A binder for this site had to cover nonpolar side chains while also satisfying the charged groups and loop backbone around them, since polar atoms that lose their water need new partners. The target was a bacterial CMP/dCMP-type deaminase domain-containing protein.

Target sequence: MNISWDQYFINIAKQVATKSKDPSSQVGCVIVTKDNRPVSFGYNGFVAGCDEHHMTLERPMKYHLVIHAEMNALLFAERNVRGHKFYCTHGPCENCLKHLMQAGVGEIIYDSPGIIKERGTPEQKDAIKRLLLAKNIICRNLNGKSYLEEIF

Starting minibinder, 93 residues: SRRRRRERKDDEFAEKALKLIEEVARLPSTAKYARREKRALEEAYRERNMQTVTAWVRHAMFYIKVKLEEDPDNEFLRNKYREFERALEKYEQ

All structures and binding effects described here were computed, and only experiments could confirm them.

In the starting model, the binder's third helix lay across the target's Leu133, Ile138, Leu148 and Phe152 and reached its charged Glu107, Arg140 and Glu149. The second helix supplied salt bridges to the target's Lys34. Each new design was made by changing binder residues in the best design so far.

The first design combined Arg36Pro in the second helix with Gln51Ser and His59Phe in the third. The original residues hydrogen-bonded to the target backbone at Leu133, Gly144 and Leu132, respectively. The design scored far below the start, and no reliable binding pose emerged. Proline may have disrupted the helix, and phenylalanine could not replace histidine's hydrogen bond, but the effects could not be separated.

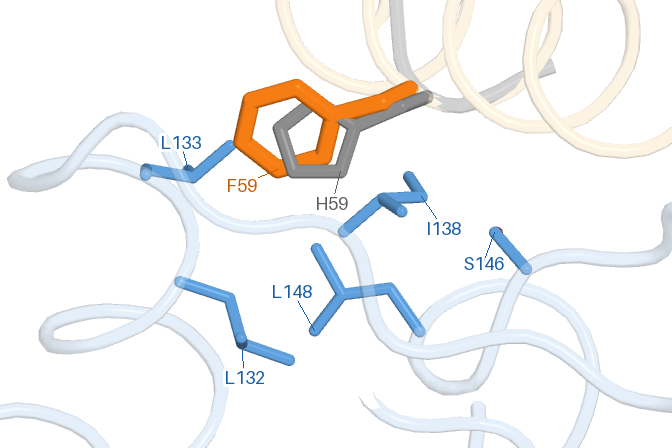
His59Phe is overlaid on the earlier pose near target Leu132, Leu133 and Ile138, with the old side chain gray, the new one orange and target residues blue. Throughout, dashed lines are the polar contacts of just the one model drawn; only those that persist from model to model count as bonds in the text.

Ala55Asp and Tyr63Leu both altered the third helix. Ala55 sat against the target's Ile138, Arg140 and Gly144, while Tyr63 rested on its Leu133. The pair was predicted to destabilize the complex greatly. The binder could not be placed with confidence, although burying a charge in alanine's small space was a plausible cause.

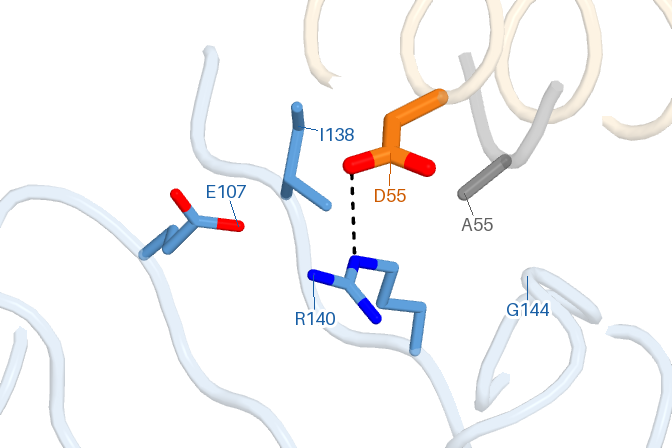
Ala55Asp is shown with target Glu107, Ile138, Arg140 and Gly144.

Another design joined Arg36Leu, Thr52Trp and Trp56Leu. Arg36 bonded to the backbone of target Leu133. On the third helix, Thr52 hydrogen-bonded to target Glu107 and Arg140, and Trp56 covered target Asn136, Ile137 and Ile138. Predicted binding was sharply reduced. With the pose uncertain, new contacts could not be assigned, but lost hydrogen bonds and redistributed bulk may both have contributed.

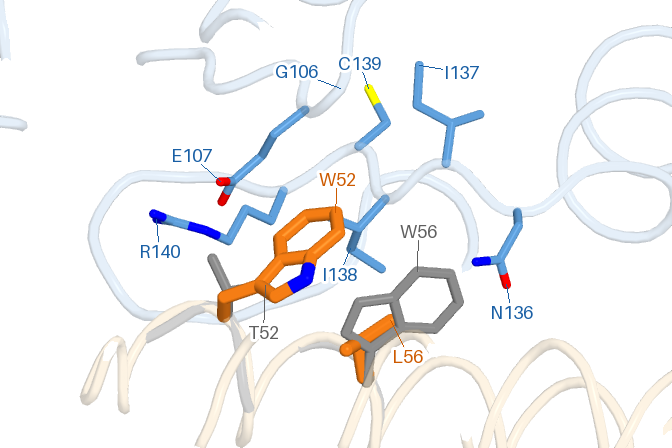
Thr52Trp and Trp56Leu are overlaid on the earlier pose beside target Glu107, Asn136, Ile138 and Arg140.

Glu37Thr replaced a second-helix residue that only grazed the target's Asn136. This design came out ahead in the prediction and became the best design so far. Threonine made equally little contact, so the interface offered no clear explanation.

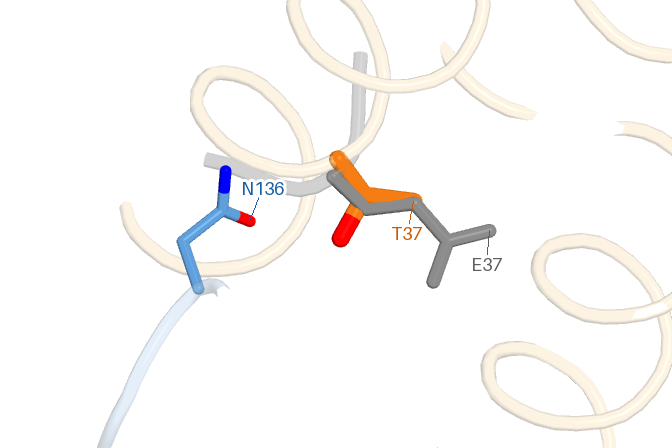
Glu37Thr is shown near target Asn136.

With Thr37 retained, the next changes were Ala40Ser and Trp56Gln. Ala40, in the second helix, brushed target Asn136, whereas Trp56 spanned the stretch from there to Ile138. The design fell far behind in the prediction. Ser40 made only faint contacts, and Gln56 reached Ile138 alone. Binder Thr37 gained a hydrogen bond to Asn136, but Ala55 and His59 lost their packing against target Ile138. The broad indole ring had probably helped seat this part of the helix.

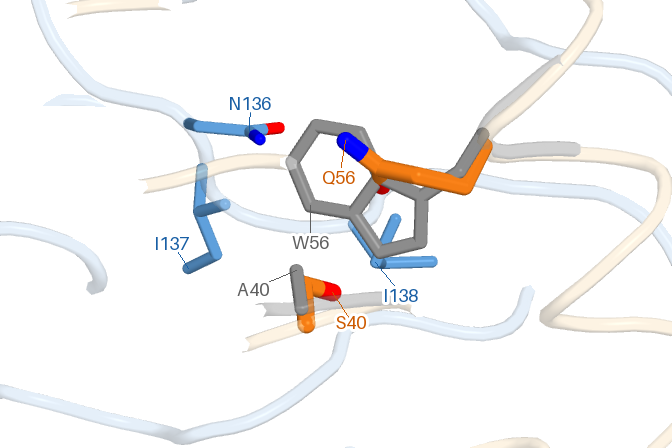
Trp56Gln and Ala40Ser are shown with target Asn136, Ile137 and Ile138.

Gln51Pro and Thr54Arg lay near the beginning of the third helix. Gln51 touched target Asn143 and hydrogen-bonded to the backbone of Gly144, against which binder Thr54 also rested. Predicted binding was improved, and both changes were kept. Pro51 met the target only lightly, but Arg54 bonded to the backbone of its Asn143, and the binder's loop residue Asn49 gained a hydrogen bond to target Arg140. These bonds may have helped, as may proline's rigidity, which often suits a helix's first turn.

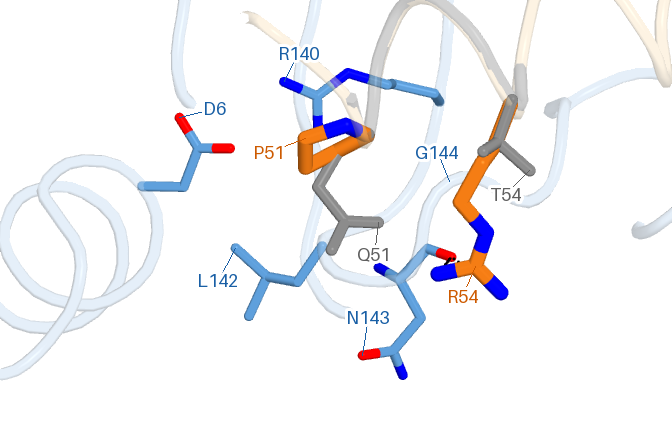
Gln51Pro and Thr54Arg are shown beside target Arg140, Asn143 and Gly144.

Ser29Glu, in a loop, and Met61Lys, in the third helix, replaced residues with no lasting contact with the target. Predicted binding was essentially unchanged, and the design was set aside. Binder Arg54 gained packing against target Gly144, but neither new side chain engaged the target, so their charges presumably stayed in water.

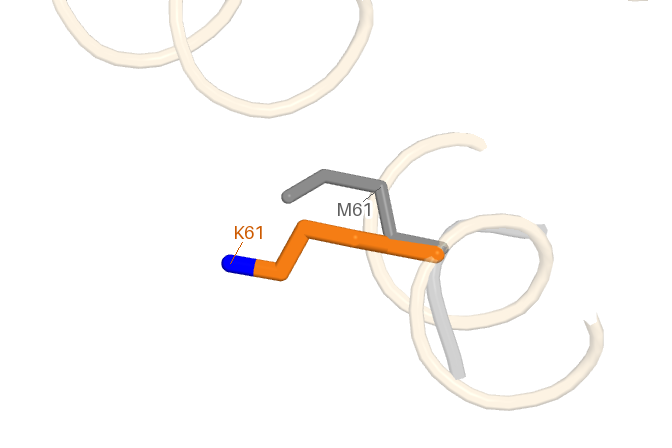
Met61Lys is shown with no target residue near enough to draw.

Tyr45His and Arg46Ala changed second-helix residues that also lacked a consistent target partner. The design scored about level with the best design so far and was not adopted. The replacements likewise stayed clear of the interface, which probably explained the tolerance.

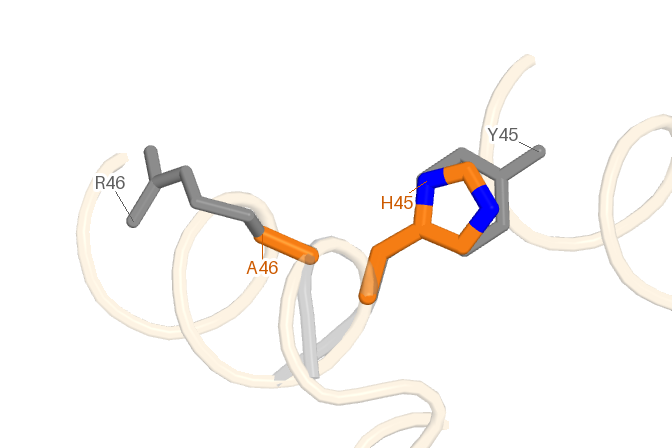
Tyr45His and Arg46Ala are shown with no target residue in drawing range.

Pro51Glu, Arg54Ala and Phe62Ile came together. Pro51 lightly touched a target patch that included Asp6, Arg54 bonded to target Asn143, and Phe62 nestled among target Lys129, Leu148 and Phe152. The combination was predicted to destabilize the complex strongly. Glu51 packed against target Arg140 and Asn143 but brought its negative charge close to that of Asp6. Ala54 lost the hydrogen bond, Ile62 reached only target Leu148 and Glu149, and binder Arg36 let go of the Leu133 backbone. Repulsion, lost bonds and reduced nonpolar coverage could each have mattered.

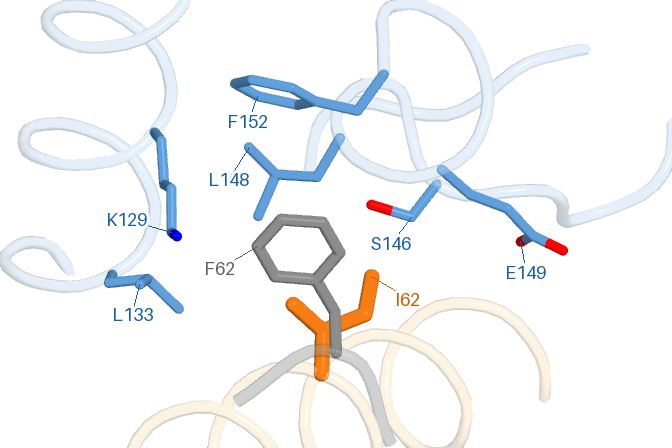
Phe62Ile is shown among target Lys129, Leu148, Glu149 and Phe152.

Arg58Gly and His59Asn were then combined with Met61Lys. Arg58 lay against target Lys145 and formed a salt bridge with Glu149. His59 bonded to the backbone of target Leu132 and touched Leu133 and Ile138, while binder Met61 had no regular partner. The design scored above the best design so far, and all three changes were carried forward. Gly58 made little contact, Asn59 hydrogen-bonded to target Ser146, and Thr52 gained packing against target Ile138. Binder Arg54 exchanged its Asn143 bond for contact with Gly144 and the salt bridge to Glu149. Smaller side chains may have let the helix settle differently. Met61Lys had appeared in a neutral design, making the other changes likelier contributors, though none was tested alone.

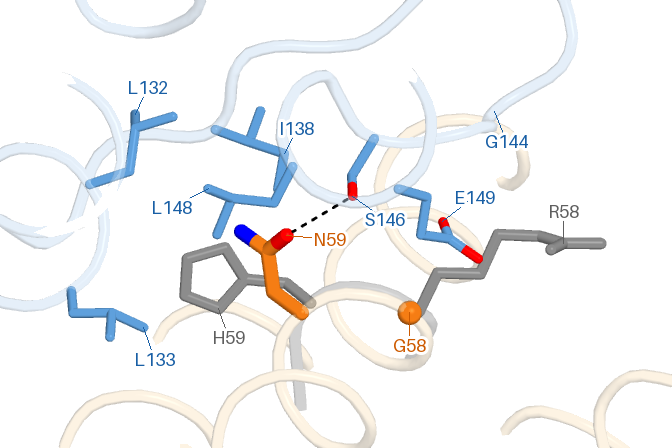
His59Asn and Arg58Gly are shown with target Leu132, Leu133, Ser146 and Glu149.

Ala40His and Glu47Ile altered the second helix, where Ala40 skimmed target Asn136 and Glu47 formed a salt bridge with target Lys34. Predicted binding was reduced. His40 packed against Asn136, but Ile47 made no sustained contact, and binder Glu43 also lost its bridge to Lys34. The added packing apparently did not repay the lost charge pairing.

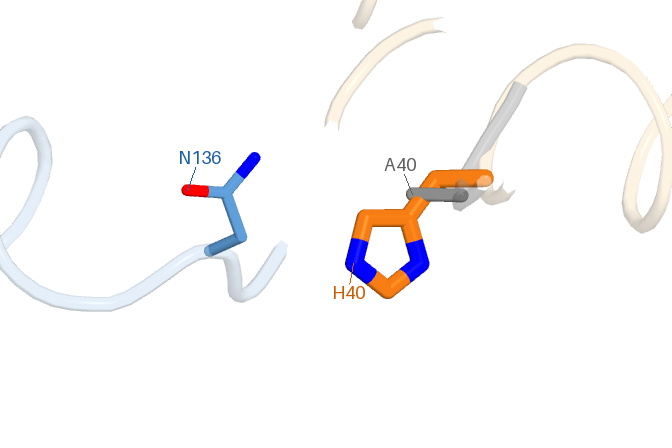
Ala40His is shown beside target Asn136.

Thr52Val exchanged a hydroxyl for a methyl group with little difference in shape. Thr52 hydrogen-bonded to target Glu107 and Arg140 and touched Ile138. The design came out behind in the prediction. Valine still lay against both charged residues, but its side chain could not bond to them. Binder Asn49 lost its bonds to the same pair, and Ala55 lost packing against target Gly144. This isolated change suggested that the hydroxyl organized a local polar network.

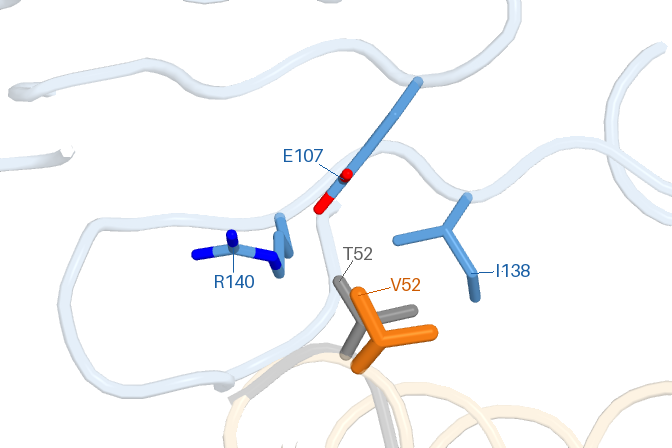
Thr52Val is shown with target Glu107, Ile138 and Arg140.

Arg36Asn shortened a side chain that by then hydrogen-bonded to the target's Asn136 and the backbone of its Leu133 and Ala134. Predicted binding stayed about the same, and arginine was retained. Asn36 merely brushed Asn136. Arginine's bonds may have been worth little once the costs of shedding water and immobilizing a long side chain were paid.

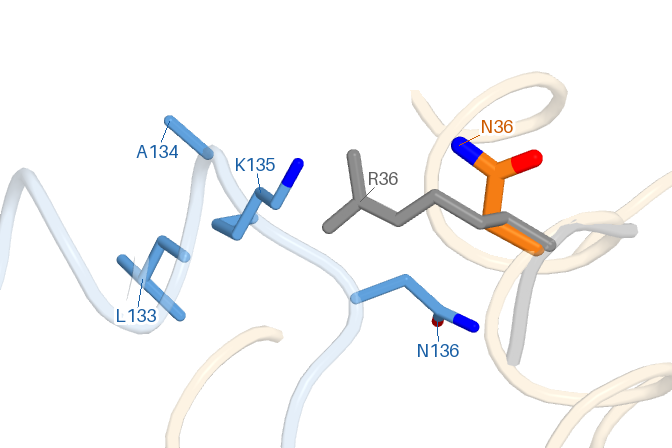
Arg36Asn is shown near target Leu133, Ala134 and Asn136.

Thr52Tyr and Trp56Val changed, respectively, the partner of target Glu107 and Arg140 and the ring covering target Asn136 to Ile138. The design scored below the best design so far. Tyr52 packed against Glu107 and Ile138 without threonine's hydrogen bonds, Val56 reached only Ile138, and binder Asn49 lost its bond to Arg140. Tyrosine probably held its hydroxyl too far out, while valine seemed too small to replace the indole.

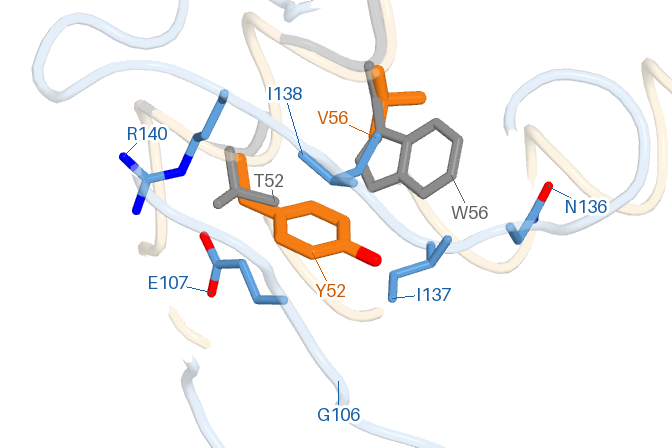
Thr52Tyr and Trp56Val are shown with target Glu107, Asn136, Ile138 and Arg140.

Pro51Leu and Ala55Val added nonpolar bulk. Pro51 now rested on target Arg140, and Ala55 fitted among target Ile138, Arg140, Gly144 and Ser146, with a hydrogen bond between its backbone and that of Gly144. The changes were predicted to destabilize the complex. Leu51 touched target Asn143 instead, and Val55 lost the backbone bond and the Ser146 contact. The salt bridges to target Lys34 and the bond from binder Asn49 to Glu107 also disappeared. Larger side chains may have displaced the helix.

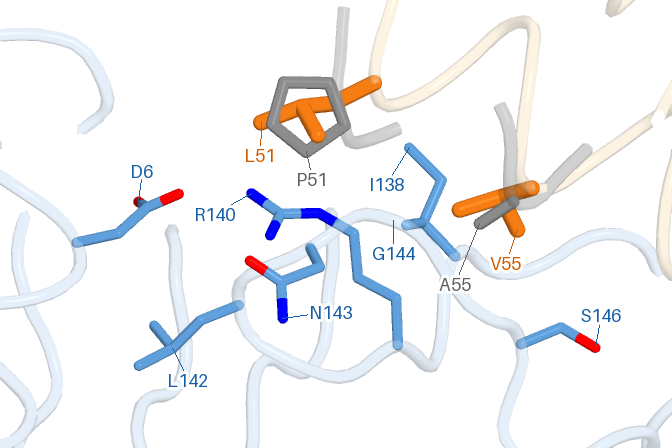
Ala55Val and Pro51Leu are shown with target Ile138, Arg140, Asn143 and Gly144.

The best design overall carried Glu37Thr, Gln51Pro, Thr54Arg, Arg58Gly, His59Asn and Met61Lys. It scored far above the start, and its interface was predicted with confidence.

Final sequence: SRRRRRERKDDEFAEKALKLIEEVARLPSTAKYARRTKRALEEAYRERNMPTVRAWVGNAKFYIKVKLEEDPDNEFLRNKYREFERALEKYEQ

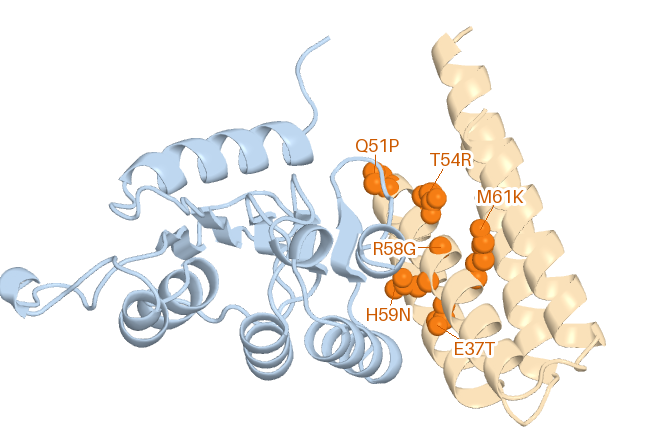
The final complex is shown with the target pale blue, the binder pale orange and the side chains that differ from the start as orange spheres.

The predictions favored a closely seated third helix. Binder position 52 was best served by a short hydroxyl-bearing side chain, working with Asn49 to satisfy target Glu107 and Arg140. Designs with combined changes pointed, less directly, to a small residue at 55 beside target Gly144, a broad aromatic at 56 over target Asn136 to Ile138, and another aromatic at 62 against target Leu148 and Phe152. Around this core, the favored binder had acids at 43 and 47 for target Lys34, proline at 51, arginine at 54 for target Glu149, and glycine at 58 alongside an asparagine at 59 that reached target Ser146. The predictions argued against charge or bulk at 55, nonpolar or large residues at 52, smaller replacements for the aromatics at 56 and 62, and an acid close to target Asp6.